The target is a type II toxin-antitoxin system HicA family toxin from a Deltaproteobacteria bacterium.

Target sequence: MARLTTSHAEKIAAKLGITPEKGRKHERVYIRWAGKIIASYGLRRGSRELSHDYVVSQIFITIRQAMDLARCPTSRDEYFETLRMHGHIPRE

Starting antibody Fv, each chain numbered sequentially: VH: EVQLVESGGGLVKPGGSLRLSCAASGFTFSEDQMNWVRQAPGKGLEWVGRIREKAISYPTDYAAPVKGRFTISRDDSKNTLYLQMNSLKSEDTAVYYCTTPPQPDDDGGGKQYWGQGTLVTVSS VL: QSVLTQPPSVSGAPGQRVTISCTGSSSKKGLGDVVYWYQQLPGTAPKLIIYGNNNRPSGVPDRFSASKSGPSASLAITGLQAEDEADYYCQSYDLRPGYSEVFGTGTKVTVL

The predicted pose of the binder on its target:
Amino acid sequence: MARLTTSHAEKIAAKLGITPEKGRKHERVYIRWAGKIIASYGLRRGSRELSHDYVVSQIFITIRQAMDLARCPTSRDEYFETLRMHGHIPRE
Amino acid sequence: EVQLVESGGGLVKPGGSLRLSCAASGFTFSEDQMNWVRQAPGKGLEWVGRIREKAISYPTDYAAPVKGRFTISRDDSKNTLYLQMNSLKSEDTAVYYCTTPPQPDDDGGGKQYWGQGTLVTVSS
Amino acid sequence: QSVLTQPPSVSGAPGQRVTISCTGSSSKKGLGDVVYWYQQLPGTAPKLIIYGNNNRPSGVPDRFSASKSGPSASLAITGLQAEDEADYYCQSYDLRPGYSEVFGTGTKVTVL
């Protein structure tokens, strides 16, 4: 079973060098490429463990890729290369 | 309390156009992705498309059968989602729902809101 | 067009367990990593009953559960009750290329 938690969603932001910004109800993580926001996701916190599996559809990767990004083997550059290969950012 | 109310459905001839509206209240509309989902009478659910939130400048995605004919837009100042439908075909006959995406809520459960739907009938 | 296949109907007596499968149309374009389940009572809008593979929204009884194993997902209803008679849909997404969502074909649950 692969499941993305609040902790994974926090570690993804840290891995990408992004400080979450405060919103009205929850924090948001804005992913930028060449100065343009190209993706974002909500960071939800509560009194209980929360599933963040929905984040993968917002940042264009699989749960396996998100876990690898959160933990260790996938770098920031590899994440952006995945986005480039799938057409979410320009090849240049 | 969250509400989504669709309007603008009706009878239209093939080749015609129709614009649907979805009035939203009770949540921060500008921060959420919004979707259109349709259901032909007696049939299953079919995703139509989505529009992303203000922060990423509103990109859209569409199901193949409607791409190039339907346009999703939103006006965050009016808390309203729109579906412009052009070049309508009989297979577009359906109840159209606006929805938020399924997400965890702040209490640890999941949440998703659906409108009551508006009927579009495409018939000569 | 890509679809998620569900059995057209399943039935059970009150108190019994029924399961509803959800499988992709091909091994590579079928079921995404995250599956959602919906209940639609006659004449009403669908209602989310399973979020993120196996999470229940507030108010959904714990006799509803779901699992995902590889290309297949399953919804189980235990302790079947008359009010469970409805249509049930799975939903997933495809992120390659672009973005799309897909609903399952739907399953009518009949309580005998």
């Amino acid at each position: 079973m692969a499941r993305l938690t609040t902790s994974h969603a926090e570690k993804i932001a840290a891995k990408l060098g992004i400080t979450p910004e405060k919103g009205r109800k929850h924090e948001r993580v804005y992913i930028r490429w060449a100065g343009k926001i190209i993706a974002s996701y909500g960071l939800r916190r509560g009194s209980r463990e929360l599933s963040h599996d929905y984040v993968v559809s917002q940042i264009f990767i699989t749960i396996r890729q998100a876990m690898d990004l959160a933990r260790c083997p996938t770098s920031r550059d590899e994440y952006f290369e995945t986005l480039r290969m799938h057409g979410h950012i320009p090849r240049e | 309390e969250v509400q989504l109310v669709e309007s603008g459905g009706g009878l239209v001839k093939p080749g015609g156009s129709l614009r649907l509206s979805c009035a939203a209240s009770g949540f921060t509309f500008s921060e959420d992705q919004m979707n259109w989902v349709r259901q032909a009478p007696g049939k299953g659910l079919e995703w139509v498309g989505r529009i992303r939130e203000k922060a990423i400048s509103y990109p859209t995605d569409y199901a193949a059968p409607v791409k190039g004919r339907f346009t999703i837009s939103r006006d965050d100042s009016k808390n309203t989602l729109y579906l412009q439908m052009n070049s309508l075909k009989s297979e577009d006959t359906a109840v159209y729902y606006c929805t938020t995406p399924p997400q965890p809520d702040d209490d640890g459960g999941g949440k998703q809101y659906w409108g009551q739907g508006t009927l579009v009938t495409v018939s000569s | 067009q890509s679809v998620l296949t569900q059995p057209p109907s399943v039935s059970g007596a009150p108190g019994q367990r029924v399961t509803i499968s959800c499988t992709g149309s091909s091994s590579k374009k079928g079921l995404g990593d995250v599956v959602y389940w919906y209940q639609q009572l006659p004449g009403t809008a669908p209602k989310l009953i399973i979020y993120g593979n196996n999470n229940r929204p507030s108010g959904v009884p714990d006799r509803f559960s779901a699992s995902k194993s590889g290309p297949s997902a399953s919804l189980a209803i235990t302790g079947l009750q008359a009010e469970d008679e409805a249509d049930y849909y799975c939903q997933s997404y495809d992120l390659r290329p672009g973005y799309s969502e897909v609903f399952g074909t739907g399953t009518k649950v009949t309580v005998l």

All structures and binding changes here are predictions, not measurements.

What does heavy A55L + light G52K do to the starting design?

Prediction: The candidate ranks lower, so the starting design remains the parent. Heavy Ala55 in CDR-H2 rests on target Tyr30, and light Gly52 in CDR-L2 grazes target Asp53. The larger replacements may crowd these sites, but the model cannot place the candidate reliably.

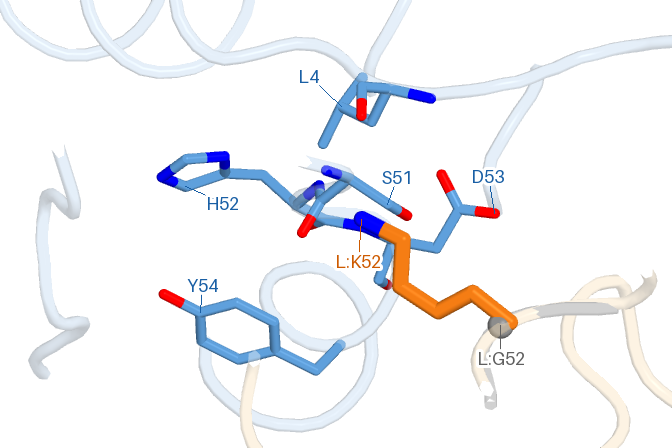
Light G52K is overlaid on the parent's pose near target Asp53 and Tyr54, with old side chains gray, new ones orange and target residues blue. The close-ups each come from a single predicted structure, whose polar contacts are dashed; the text follows the consensus of the predictions, so the two can differ.

How does heavy D106E + light Y51G fare?

Prediction: Binding is less likely, by the model. Heavy Asp106 in CDR-H3 brushes target Lys25, Arg44 and Gly46, while light framework Tyr51 brushes target Ser51 and Tyr54. Lengthening the acid and removing the ring leaves no dependable pose, which such faint contacts do not explain.

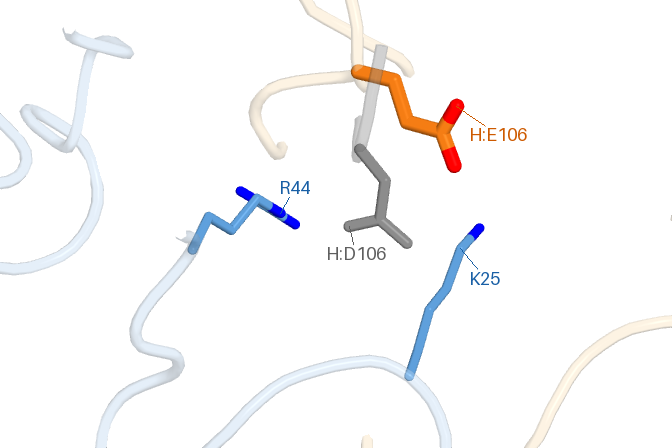
Heavy D106E is shown with target Lys25 and Arg44.

What follows from light G98R + Y99L in CDR-L3?

Prediction: Predicted affinity rises sharply, and this candidate becomes the parent. Light Gly98 only skimmed target His86 and His88. Arginine packs against target Gly87 and His88 and hydrogen-bonds to the backbone of His86 and Gly87. Light Tyr99 grazed target Ser57, whereas leucine settles against both Ser57 and Phe60. Polar anchoring and hydrophobic packing plausibly share the gain, despite a lost hydrogen bond between heavy Glu53 and target Ser40.

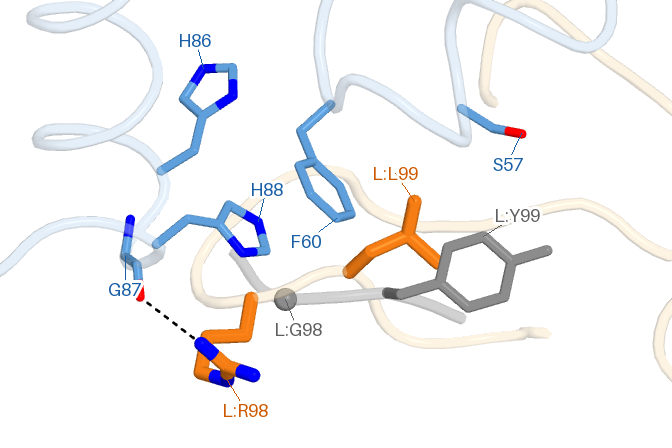
Light G98R + Y99L appears with target Ser57, Phe60, His86, Gly87 and His88.

Does heavy T28V + light V34E make a difference?

Prediction: The ranking is essentially unchanged, and the parent stays. Heavy position 28 in CDR-H1 gains packing on target Arg24. In CDR-L1, light Val34 grazed target Asp53 and Val56; glutamate packs against them and hydrogen-bonds to target Ser57 and the Tyr54 backbone. The cost of burying an acid beside target Asp53 may cancel these gains.

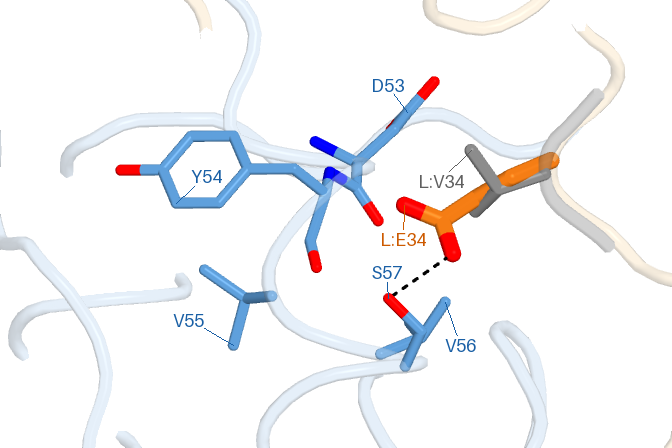
Light V34E is drawn beside target Asp53 through Ser57.

What about light L95T + R96N?

Prediction: The candidate is predicted to bind much worse. Light Leu95 covers target Phe60, Ile61 and His86, but the smaller, polar threonine packs only on target Thr62. Asparagine gives up light Arg96's packing on target Met85 and His86, and light Arg98 loses its bonds to the target backbone. This patch seems to need substantial nonpolar contact.

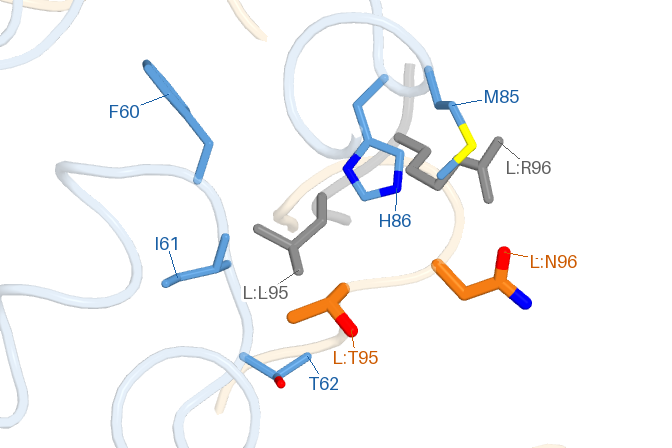
Light L95T + R96N is shown with target Phe60, Ile61, Thr62, Met85 and His86.

Where does light V34R + G52R rank?

Prediction: It falls far below the parent. Light Val34 lies at the edge of target Asp53 and Val56, and light Gly52 has no stable contact. Arginines could complement the acid, yet no reliable pose emerges, perhaps because they are too bulky here.

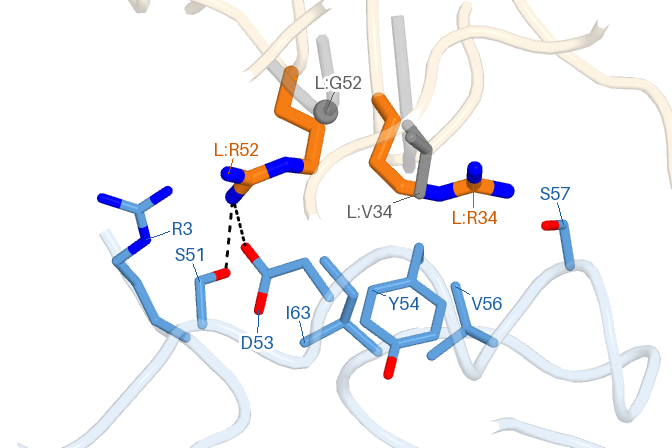
Light V34R + G52R appears near target Asp53, Tyr54, Val56 and Ser57.

What is the effect of heavy G108E + light R96N?

Prediction: The pair is predicted to impair binding severely. Heavy Gly108 in CDR-H3 brushed target Arg44 and Leu50, while glutamate finds no lasting partner. Light Asn96 loses target Met85 and only grazes His86. Heavy Glu53 regains its bonds to target Arg28 and Ser40, evidently without compensating. Both candidates carrying light R96N drop, which casts suspicion on it, though it is never tested alone.

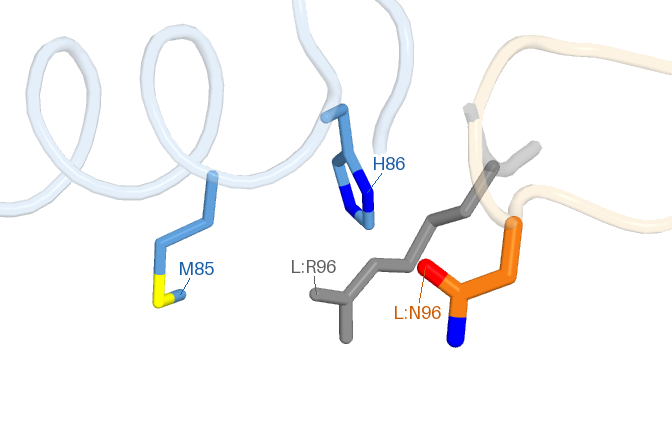
Light R96N is drawn with target Met85 and His86.

How does the model judge heavy D105Q + light R96F?

Prediction: The candidate is more likely to bind and becomes the parent. Heavy Asp105 in CDR-H3 made a backbone hydrogen bond to target Arg44. In a shifted pose, glutamine hydrogen-bonds to target Arg28 and Ser40 and packs on Arg28 and Gln58, probably helped by its longer reach. Light Phe96 keeps contact with target His86 and removes a positive charge near target Arg91. Either change could drive the gain.

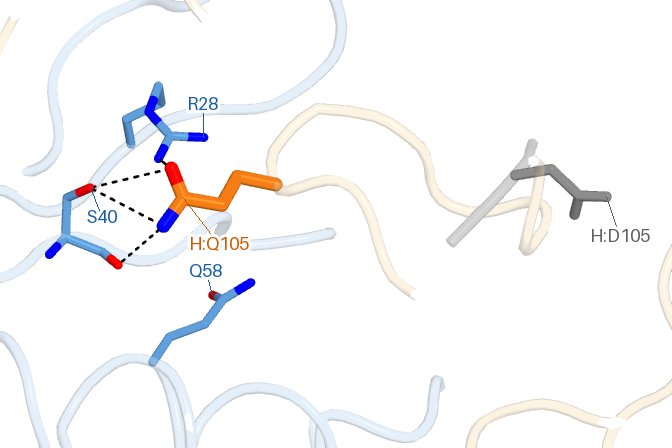
Heavy D105Q is shown with target Arg28, Ser40 and Gln58, the old binder overlaid on the new pose.

What happens with heavy I56H + G109P?

Prediction: Predicted affinity rises, and both changes carry forward. In CDR-H2, heavy Ile56 packed on target Ile37. Histidine spreads along that strand to Ala39 and Ser40, and its ring offers Ser40 a hydrogen bond that isoleucine's side chain cannot. Heavy Pro109 just brushes target Arg44, where glycine had no stable contact, and may also help by stiffening CDR-H3.

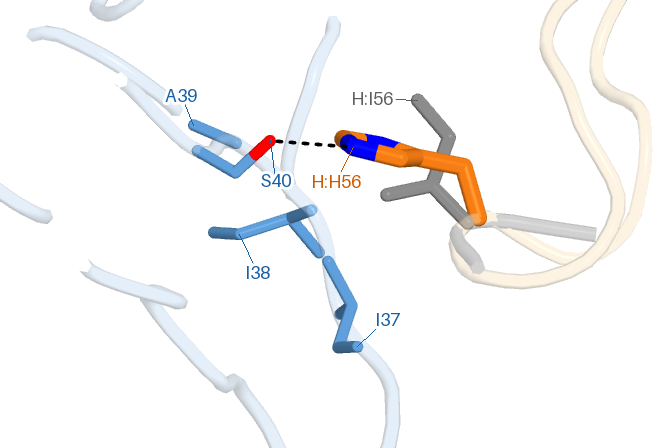
Heavy I56H lies beside target Ile37 through Ser40.

What comes of heavy D106R + light D33S?

Prediction: The candidate is far less likely to bind, by the model, and its pose is uncertain. In the parent, heavy Asp106 lies against target Arg24, where arginine could be repelled. Light Asp33 in CDR-L1 packs on target Ile63 and hydrogen-bonds to its backbone, which the shorter serine may not reach.

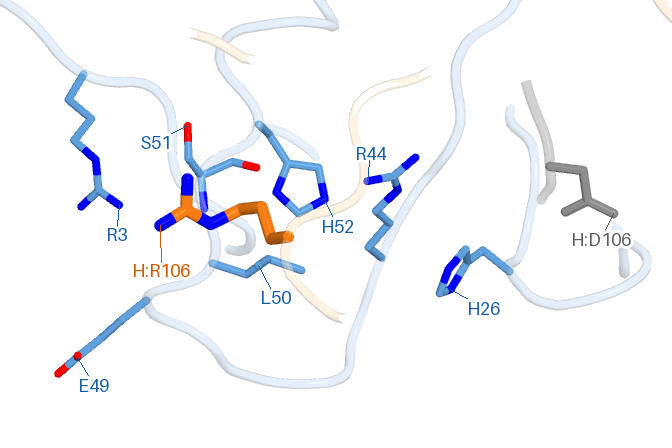
Heavy D106R is overlaid on the parent's pose near target His26, Arg44 and Glu49.

How does light L95V + R98T compare with the parent?

Prediction: It ranks much lower. Valine keeps light Leu95's contacts with target Phe60 and His86 but loses Ile61 and Thr62. Threonine gives up light Arg98's hydrogen bonds to target Gly87 and His88. Both replacements appear too short.

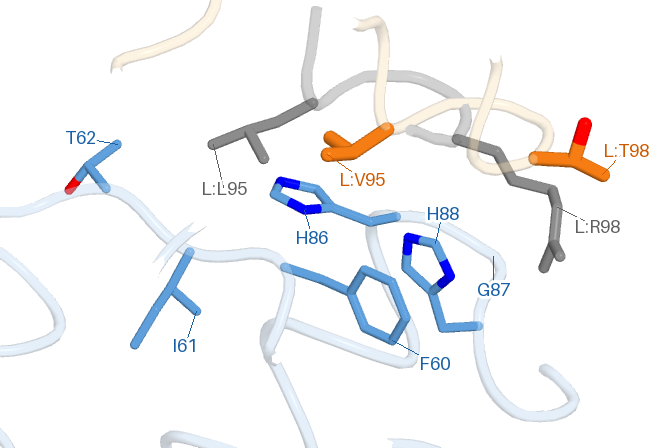
Light L95V + R98T is shown with target Phe60 through Thr62 and His86 through His88.

What does light V34S + Y93N do?

Prediction: Predicted affinity falls steeply. Serine loses light Val34's packing on target Asp53, and asparagine only grazes target Ser57, where light Tyr93 of CDR-L3 packed. Small polar groups probably leave this helix poorly covered.

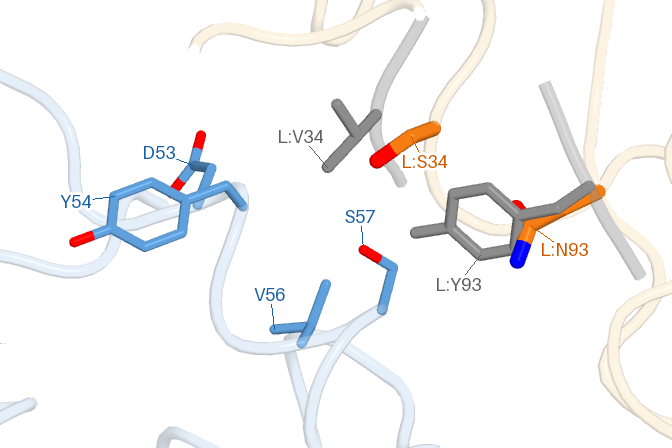
Light V34S + Y93N faces target Asp53, Tyr54, Val56 and Ser57.

And heavy E31D + light P97R?

Prediction: Binding is predicted to be much worse. Heavy position 31 in CDR-H1 keeps its salt bridge to target Arg24. Light Pro97 skimmed target Met85, His86 and Gly87, but arginine holds no contact, and light Arg98 loses its bond to target His88. Proline may matter by shaping CDR-L3 for its neighbors.

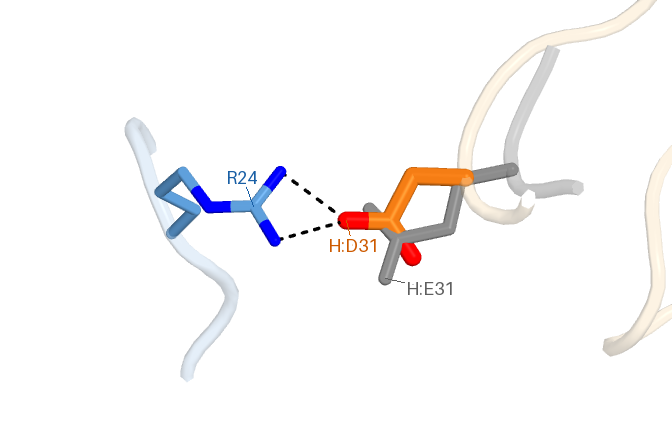
Heavy E31D is drawn with target Arg24.

What is expected of heavy D106T + light D33W?

Prediction: The candidate ranks far lower and has no trustworthy pose. It removes the acid against target Arg24 and puts a bulky ring where light Asp33 bonds to target Ile63. As with heavy D106R + light D33S, both aspartates go together, so their roles cannot be separated.

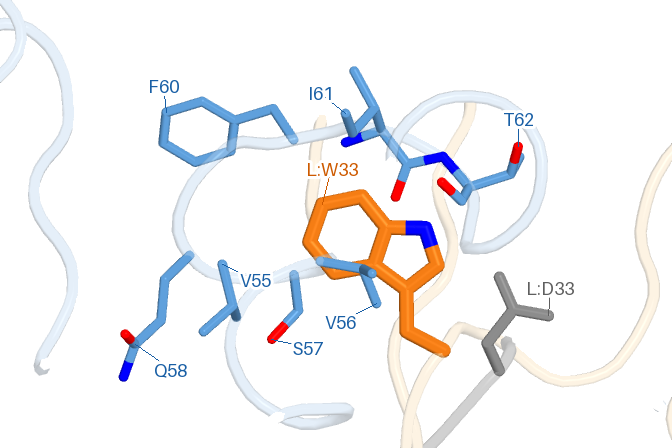
Light D33W is overlaid on the parent's pose near target Val56, Ser57, Phe60 and Thr62.

How does light Y93D + L99A turn out?

Prediction: These changes are predicted to impair binding greatly. Light Tyr93 packs on target Ser57, and light Leu99 on target Phe60. Shrinking both probably strips away needed packing, though the model cannot settle on a pose.

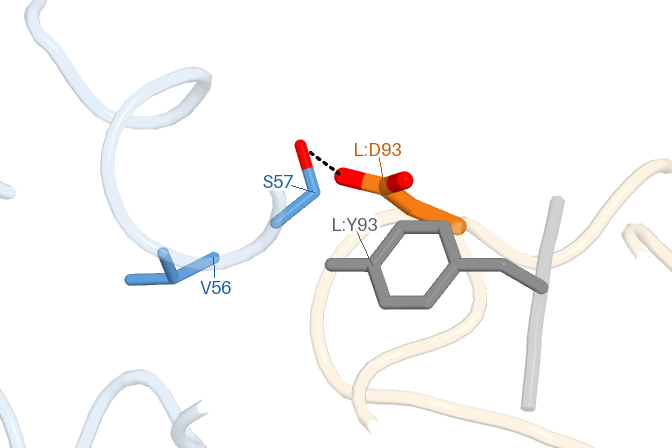
Light Y93D appears with target Val56 and Ser57.

What if heavy H56I + Q105D restores two starting residues?

Prediction: Predicted affinity drops sharply. Heavy Ile56 packs on target Ile37 and Ile38 but loses histidine's bond to Ser40. Heavy Asp105 abandons target Arg28 and only brushes Lys25, His26 and Arg44. Since light Phe96 and heavy Pro109 remain, at least one of heavy His56 and Gln105 appears important.

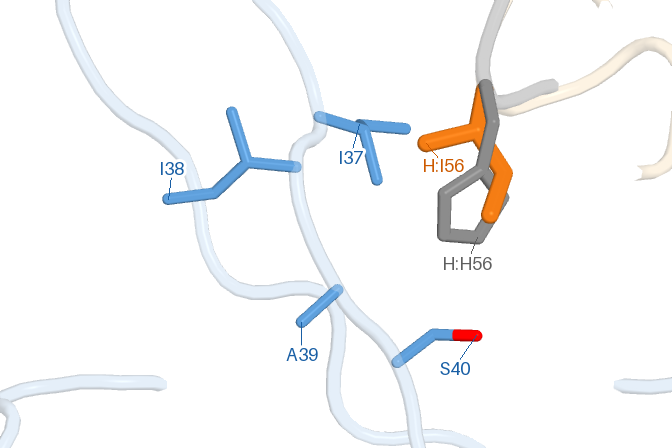
Heavy H56I is shown along target Ile37 through Ser40.

What does heavy T28Y + light P97D bring?

Prediction: The candidate is much less likely to bind, by the model. Heavy Tyr28 packs on target Arg24, which threonine only grazed. Light Asp97 loses proline's faint contacts with target Met85 through Gly87, however, and light Leu95 leaves target Phe60 and Ile61. This again suggests, without isolating it, a shaping role for the proline.

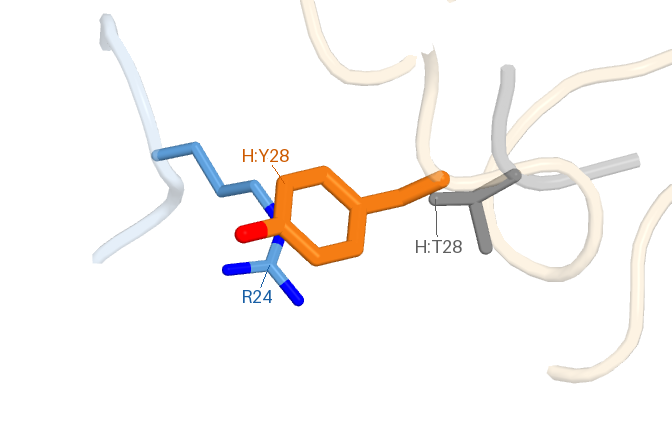
Heavy T28Y is drawn against target Arg24.

The best design carries heavy I56H + D105Q + G109P and light R96F + G98R + Y99L. It ranks far above the start, with a confidently predicted interface.

Final sequence: VH: EVQLVESGGGLVKPGGSLRLSCAASGFTFSEDQMNWVRQAPGKGLEWVGRIREKAHSYPTDYAAPVKGRFTISRDDSKNTLYLQMNSLKSEDTAVYYCTTPPQPQDDGPGKQYWGQGTLVTVSS VL: QSVLTQPPSVSGAPGQRVTISCTGSSSKKGLGDVVYWYQQLPGTAPKLIIYGNNNRPSGVPDRFSASKSGPSASLAITGLQAEDEADYYCQSYDLFPRLSEVFGTGTKVTVL

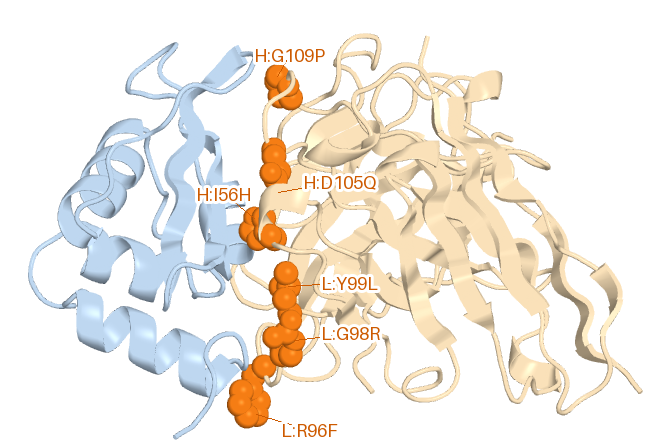
The final complex shows the target in pale blue, the binder in pale orange and the changed side chains as orange spheres.

Against this target, the predictions favor a CDR-L3 with sizable packing residues: light Tyr93 on target Ser57, light Leu99 on target Phe60, light Leu95 across target Phe60 through Thr62 and His86, and light Phe96 on target Met85. Beside them, they favor proline at light 97 and a long hydrogen-bond donor, light Arg98, reaching target Gly87 and His88.

On the target's strands, they favor side chains that both pack and hydrogen-bond, with heavy His56 at target Ser40 and heavy Gln105 at target Arg28. The preferred design also keeps acidic heavy Glu31 and Asp106 by target Arg24, light Asp33 at the target Ile63 backbone, light Val34 on target Asp53 and heavy Gln103 on target Tyr54.

The predictions discourage shrinking the CDR-L3 contacts, replacing light Pro97 with a charged residue, removing heavy Asp106 and light Asp33 together, and putting long basic residues near target Asp53. Because every change comes paired with another, these preferences are firmer for patches than for single positions.